The target is a bacterial DUF433 domain-containing protein: MNAHLITVDPEIHSGTPVFFGTRVPIRTLFDHLEAGDALEVFLDDFPSVSRDLAVAVLEEARTGLVADAHPA

The starting binder was a nanobody, numbered sequentially along its chain: QVQLVESGGGMVQPGGSLRLSCAASGFTLSKYQMSWVRRAPGKGPEWVSDIDRKGRYTWYADSVKGRFTISRDNAKNTLYLQMNSLKPEDTALYYCARDNLENPNLFDHWGQGTQVTVSS

Modelled complex:
Amino acid sequence: MNAHLITVDPEIHSGTPVFFGTRVPIRTLFDHLEAGDALEVFLDDFPSVSRDLAVAVLEEARTGLVADAHPA
Amino acid sequence: QVQLVESGGGMVQPGGSLRLSCAASGFTLSKYQMSWVRRAPGKGPEWVSDIDRKGRYTWYADSVKGRFTISRDNAKNTLYLQMNSLKPEDTALYYCARDNLENPNLFDHWGQGTQVTVSS
Repeated sequence: MNAHLITVDPEIHSGTPVFFGTRVPIRTLFDHLEAGDALEVFLDDFPSVSRDLAVAVLEEARTGLVADAHPA
Repeated sequence: QVQLVESGGGMVQPGGSLRLSCAASGFTLSKYQMSWVRRAPGKGPEWVSDIDRKGRYTWYADSVKGRFTISRDNAKNTLYLQMNSLKPEDTALYYCARDNLENPNLFDHWGQGTQVTVSS
């Protein structure tokens, strides 16, 4: 799953992680949401990012955070 | 017909400034993320900067960060690149490019380019 969420390519934004198959940095989704914009606003602003891809990235961020909070 | 016409290039000394313009016609600029790409003599294309369709986000190659500023005026259908603190290694043919909405790893239209030469 993660291998198909993110592209890291030196020729795309100097290796900044972007949504798979796009030139849109992963950070931009979070910057949008942190500014108070709904997910739909982000998707409208960046049509190269599918809803499924954006939601998958959000789910991976949630899962990773929660996994770190459950030590043995 | 989609056209992109770059202008504003020229010869400047190191430390100088130039402002490039890209006039778009045949399409609505505000629907597209736009980029500046440069090609130095004998080299392949090098990405310089991107700007989102509304001008809310800008991105820069590390080699130009802090010196170059991309902007757009969607009402005038025009893209800009302000280049400050120019260096000899910035010498290149500068193109504006339109991002492909269906294949975002490709640019689907380019201008003819405007030459920037930085030398003493």

All structures and binding outcomes here are predictions from modeled interfaces, not measurements.

## Variant 1: R53N/D99F

The R53N/D99F variant made a weaker predicted interaction than its parent, the starting design. In the parent, CDR2's Arg53 formed salt bridges with target Asp44 and Asp45, while CDR3's Asp99 grazed target Arg23. The variant could not be placed reliably. A short, neutral asparagine cannot make those salt bridges, though either substitution could have been responsible.

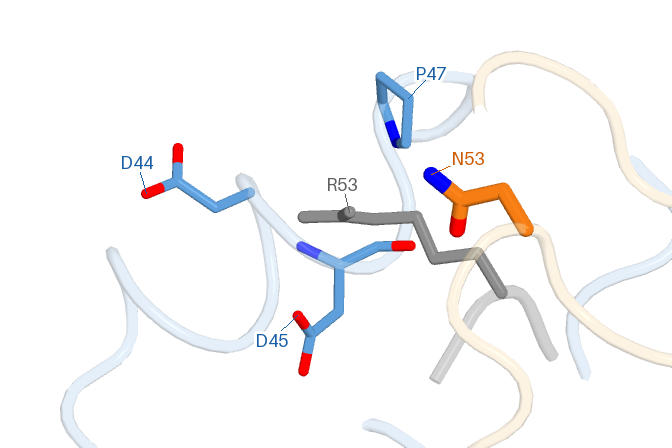
R53N beside target Asp44, Asp45 and Pro47, with the old side chain gray, the new one orange and target residues blue. Here and below, any dashes link polar atoms that lie close in one sampled model; the text counts only contacts that most of the models share.

## Variant 2: D50N/F107Y

D50N/F107Y likely disfavored complex formation. Asp50 in CDR2 had hydrogen-bonded to target His13 and formed a salt bridge with target Arg23, which CDR3's Phe107 only brushed. The new contacts were uncertain, but removing the charge facing Arg23 is one plausible cause.

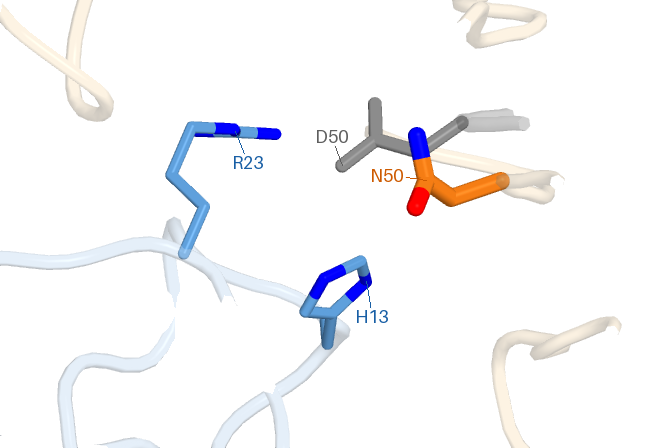
D50N beside target His13 and Arg23.

## Variant 3: D50S

When D50S was introduced into the parent, predicted binding weakened. No dependable pose emerged, but this time the substitution stood alone. Serine can form hydrogen bonds, yet it is uncharged and probably too short to engage both His13 and Arg23 on the target.

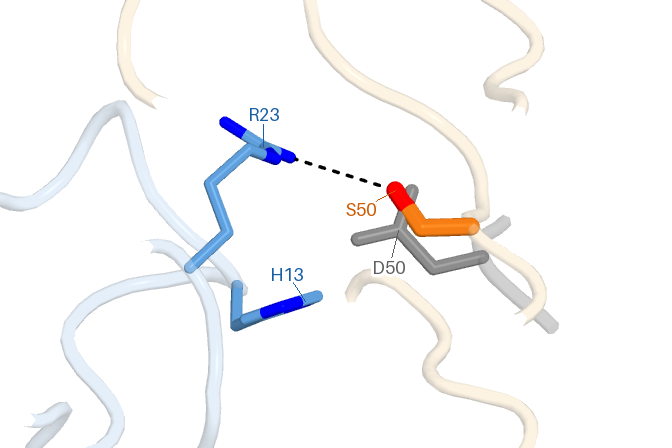
D50S with target His13 and Arg23.

## Variant 4: S35A/K54R

The S35A/K54R variant kept about the same predicted strength and was not carried forward. In CDR1, Ala35 gave up serine's faint contact with target Arg23. In CDR2, Arg54 formed salt bridges with target Asp44 and Asp45, where lysine had reached only Asp45. Binder Gln33, Arg53 and Asp99 also gained contacts, so the contacts alone do not explain the tie.

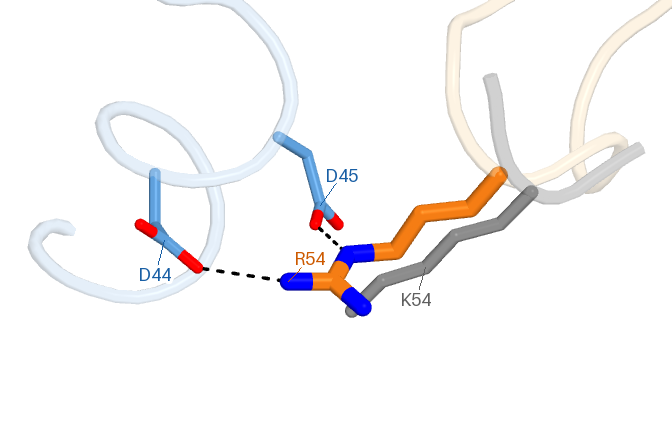
K54R beside target Asp44 and Asp45.

## Variant 5: D52W/R53N

D52W/R53N was predicted to make the complex less favorable. Asp52 in CDR2 had rested against target Phe46, and a tryptophan may have crowded that spot. However, the variant had no reliable pose and also lacked Arg53, so bulk cannot be singled out.

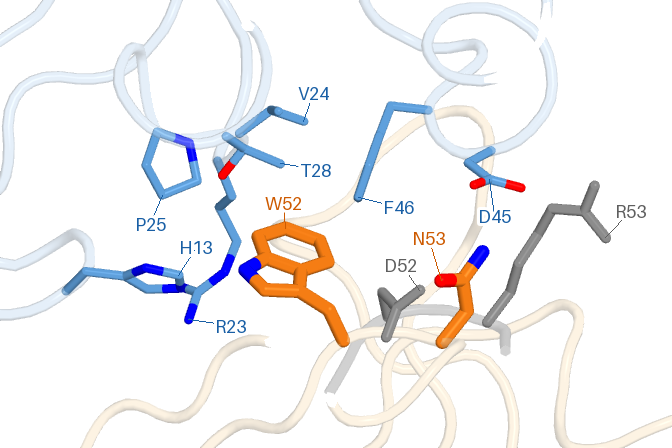
D52W/R53N among target residues including Arg23, Asp45 and Phe46.

## Variant 6: L29F/D52A

Introducing L29F/D52A left predicted binding essentially unchanged, and the parent was retained. CDR1 position 29 made no lasting target contact with either side chain. Binder Ala52 lay against target Phe46 as aspartate had, suggesting that this contact needed no charge. Nearby, binder Arg53 gained packing against target Pro47, and Lys54 a salt bridge to target Asp44.

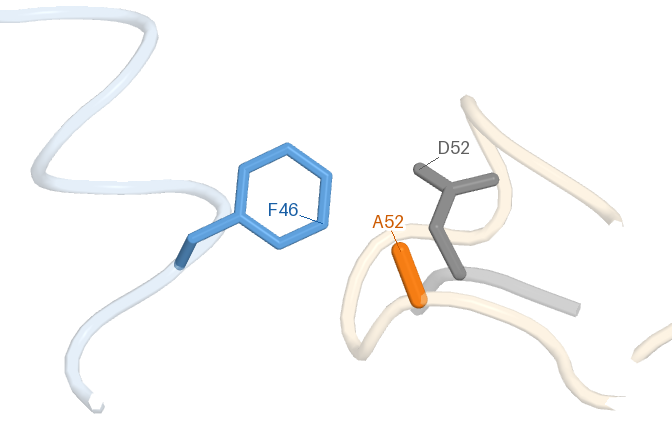
D52A beside target Phe46.

## Variant 7: Q33D/W59L

The modeled interaction lost strength with Q33D/W59L. CDR1's Gln33 had only skimmed target Arg23 and Phe46, whereas CDR2's Trp59 had spanned target His13, Pro25 and Phe46. Leucine probably cannot cover that patch as a broad indole ring does, although the new arrangement was unresolved and Asp33 may have contributed.

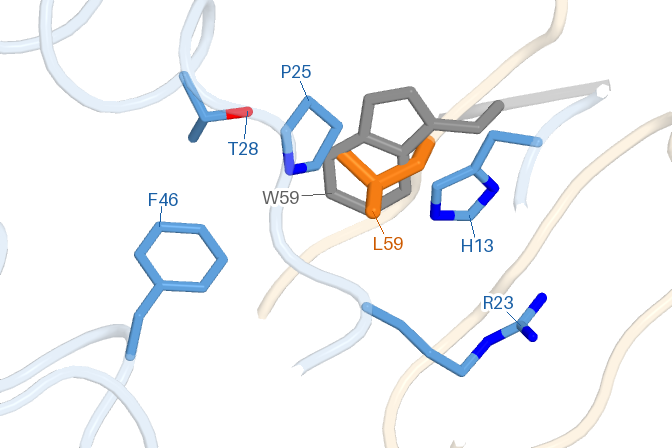
W59L among target residues including His13, Pro25 and Phe46.

## Variant 8: D52R/N105G

D52R/N105G likely worked against complex formation. It put a long, positive side chain where binder Asp52 had met target Phe46, and removed CDR3's Asn105, which had lightly touched target Ile12 and Thr22. Crowding or repulsion from target Arg23 is possible, but there was no trustworthy pose to confirm either.

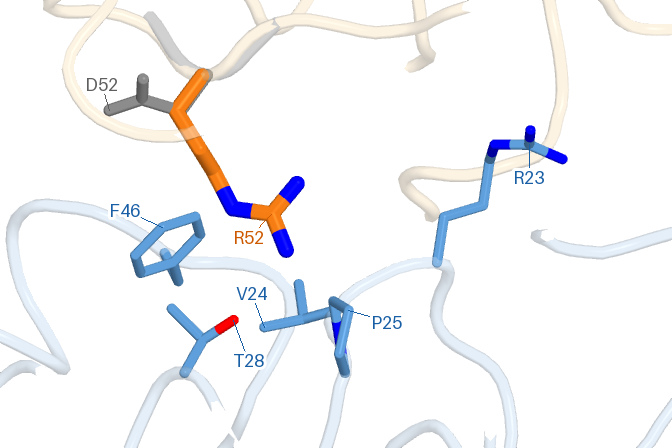
D52R laid onto the parent's pose, near target Arg23, Pro25 and Phe46.

## Variant 9: S35D/F107P

With S35D/F107P in the parent, computed binding declined. Binder Ser35 and Phe107 had both made only glancing contact with target Arg23, and the variant's placement was uncertain, so the contacts explain little. An aspartate may have been costly to bury, or proline may have distorted the base of CDR3.

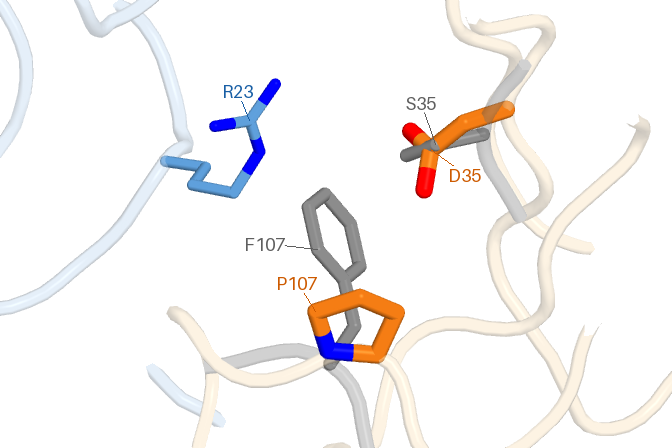
S35D/F107P around target Arg23.

## Variant 10: Q33M/D52R

The Q33M/D52R variant fell below the parent in predicted strength. Both original side chains had bordered target Phe46, and their replacements could not be located with confidence. A second loss involving Arg52 cast suspicion on that residue without isolating it.

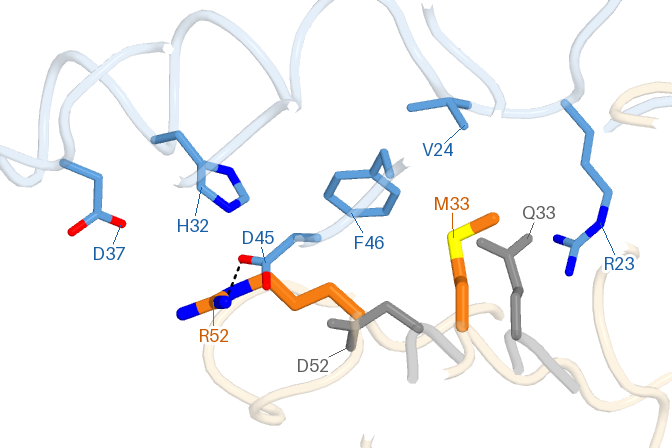
Q33M/D52R among target residues including Arg23, Asp45 and Phe46.

## Variant 11: D52N/W59H

D52N/W59H was expected to hinder complex formation. Binder Asp52 and Trp59 had both leaned on target Phe46, and no clear pose emerged without them. Asparagine preserves aspartate's size, so the smaller, more polar ring at position 59 seems the likelier cause.

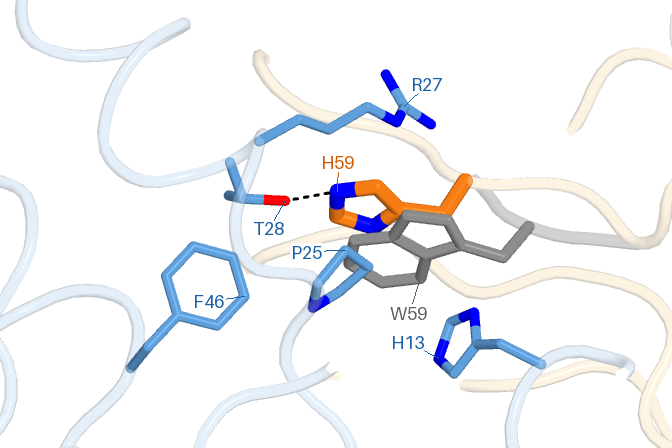
W59H near target residues including His13, Pro25 and Phe46.

## Variant 12: W59L/N105T

Adding W59L/N105T weakened predicted binding. The new contacts were unclear, but binder Asn105 had been peripheral, while Trp59 had covered the rings of target His13, Pro25 and Phe46. Losing the tryptophan again seems the best explanation, though it was not changed alone.

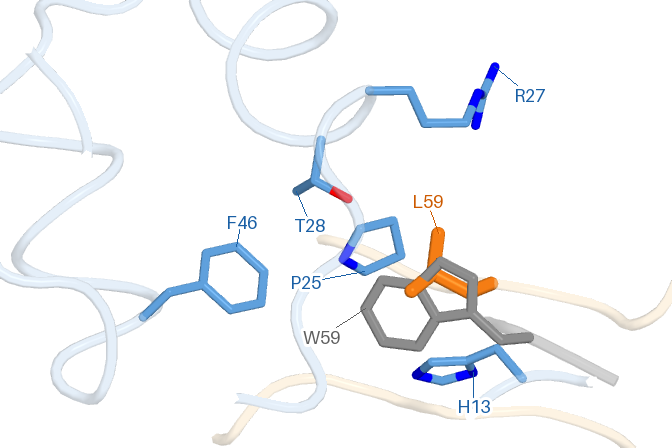
W59L with target His13, Pro25, Arg27, Thr28 and Phe46.

## Variant 13: Q33M/F107Y

The Q33M/F107Y variant roughly matched the parent's modeled strength and was not adopted. Binder Met33 packed against target Phe46, which glutamine had only grazed, and Tyr107 brushed target Arg23 as phenylalanine had. This tolerance points toward D50N and D52R as the liabilities in variants 2 and 10.

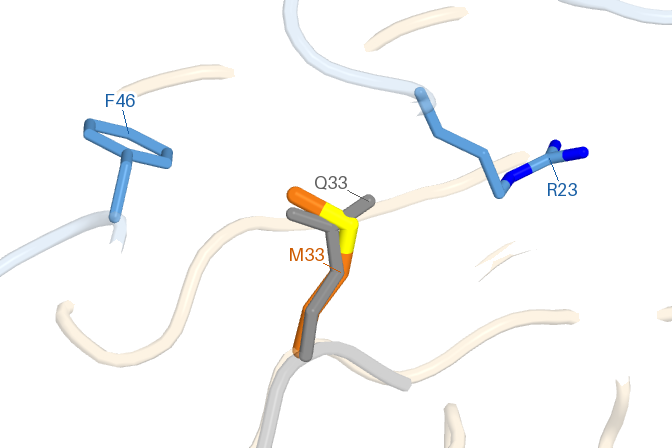
Q33M beside target Arg23 and Phe46.

## Variant 14: P104Y/N105P

P104Y/N105P likely favored complex formation, and this variant became the parent. In CDR3, Pro104 had sat against target Gly21 and Thr22. Tyr104 instead packed against target Phe20 and Gly21 and hydrogen-bonded to the Gly21 backbone. Glycine has no side chain, so it leaves a surface that a flat ring can approach closely.

Pro105 made no persistent target contact but may have shaped the loop, so the credit cannot be divided. Binder Gln33 and Asn103 also gained hydrogen bonds to the target backbone at Arg23 and Gly21, respectively, and Lys54 gained a salt bridge to target Asp44.

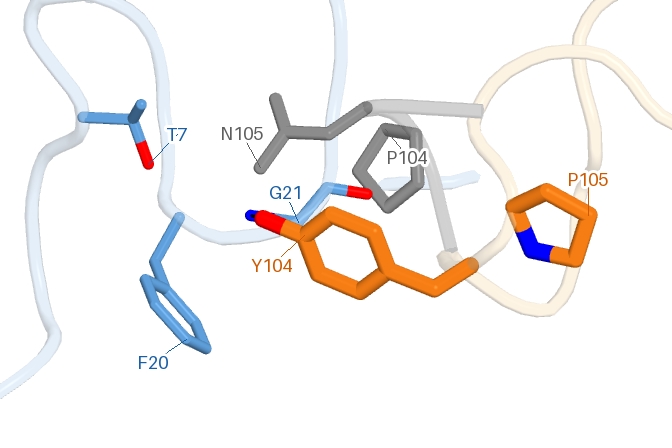
P104Y/N105P near target Thr7, Phe20 and Gly21, with the old binder laid onto the new pose.

## Variant 15: Y104F

When Y104F was introduced into the new parent, predicted binding improved, and the substitution was kept. Phe104 retained the packing against target Phe20 and Gly21 but lost the hydrogen bond. The ring was apparently what mattered: a hydroxyl must shed water to enter an interface, and a hydrogen bond does not always repay that cost.

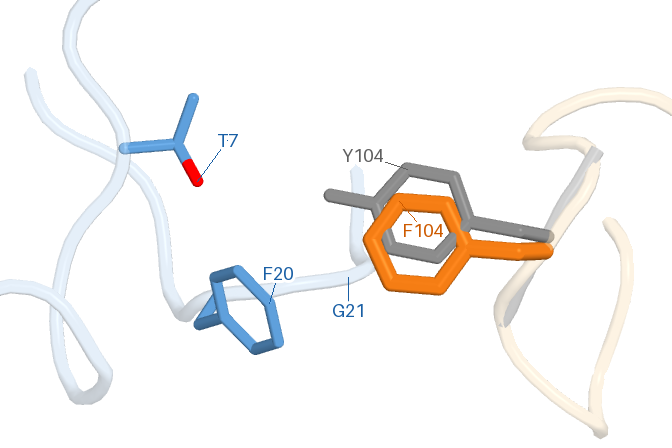
Y104F beside target Thr7, Phe20 and Gly21.

## Variant 16: R56N/F104Y

The R56N/F104Y variant lost predicted strength against the Phe104 parent. CDR2's Arg56 had formed a salt bridge with target Asp37, whereas Asn56 found no steady partner. Tyr104 regained its hydrogen bond to target Gly21 but no longer packed against Phe20. Tyrosine had already ranked below phenylalanine here, so the cost of losing Arg56 remained unclear.

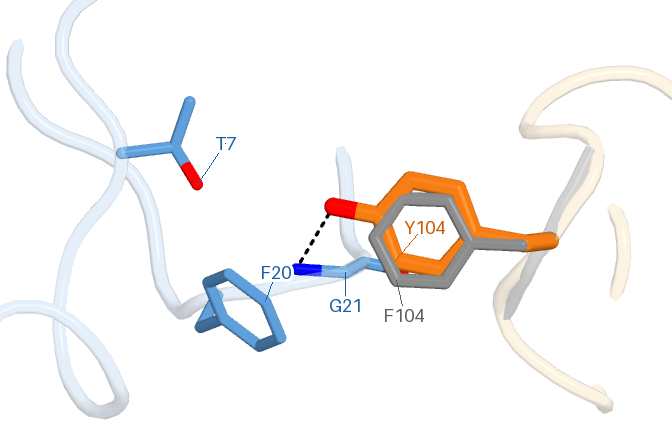
F104Y beside target Thr7, Phe20 and Gly21.

## Variant 17: D50T

D50T was predicted to strongly disfavor complex formation. Binder Asp50 had still engaged target His13 and Arg23, and the variant yielded no reliable pose. Like serine and asparagine, threonine lacks the negative charge, reinforcing the inference that this site needs a carboxylate.

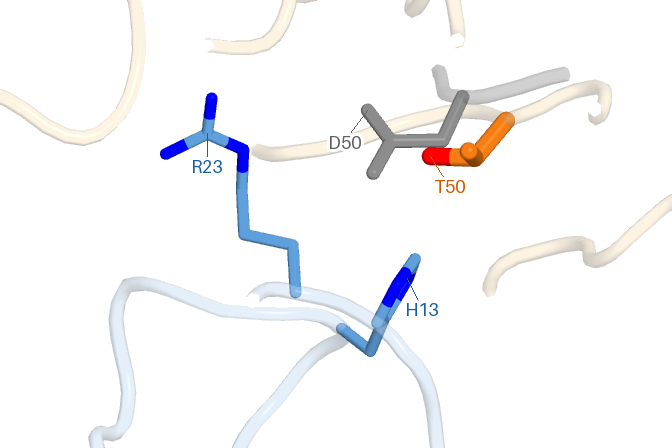
D50T beside target His13 and Arg23.

## Variant 18: D52A/D99E

Introducing D52A/D99E improved predicted binding, and both substitutions were carried forward. Ala52 kept the contact with target Phe46. Where Asp99 had scarcely reached target Arg23 and Ser48, the longer Glu99 hydrogen-bonded to Ser48 and the Arg23 backbone. Binder Ser35 gained a hydrogen bond to that arginine and binder Leu101 settled against Ser48, while binder Leu106 lost its packing against Arg23.

Glutamate's extra reach is the likelier explanation, since D52A had been part of a neutral pair, although in a different parent.

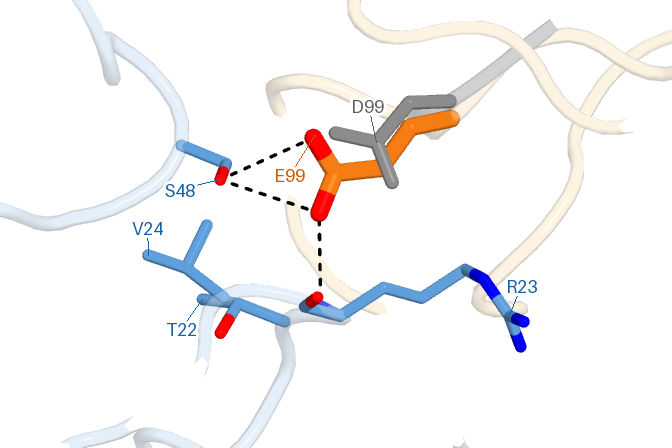
D99E with target Thr22, Arg23, Val24 and Ser48.

## What this target wants

Variant 18 ranked best, with predicted binding far better than that of the start. It carried D52A/D99E/P104F/N105P: QVQLVESGGGMVQPGGSLRLSCAASGFTLSKYQMSWVRRAPGKGPEWVSDIARKGRYTWYADSVKGRFTISRDNAKNTLYLQMNSLKPEDTALYYCARENLENFPLFDHWGQGTQVTVSS

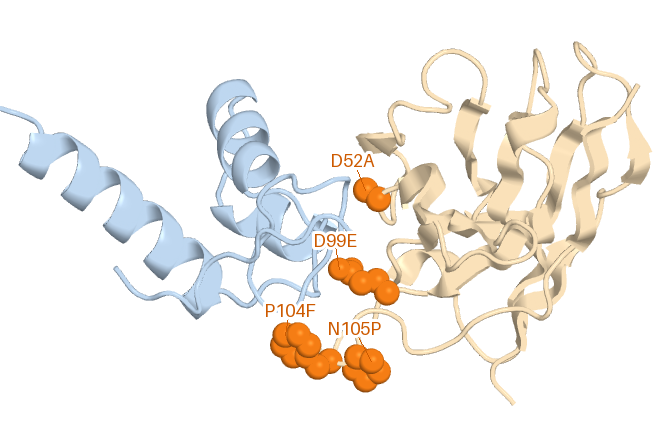
The whole final complex, with the target pale blue, the binder pale orange and side chains that differ from the start as orange spheres.

The predictions favor a CDR2 that matches the target's charges: Asp50 facing target His13 and Arg23, and basic residues at 53, 54 and 56 facing target Asp37, Asp44 and Asp45. Around target Phe46, the best design combined the aromatic Tyr57 and Trp59 with a small residue at 52. In CDR3, the models prefer phenylalanine at 104 against target Phe20 and Gly21, alongside Pro105 and a glutamate at 99 long enough to reach target Ser48 and the Arg23 backbone.

The clearest thing to avoid is a neutral replacement for binder Asp50. With less certainty, because the substitutions came in pairs, the predictions also argue against a smaller side chain at 59, a bulky one at 52, or the loss of Arg53.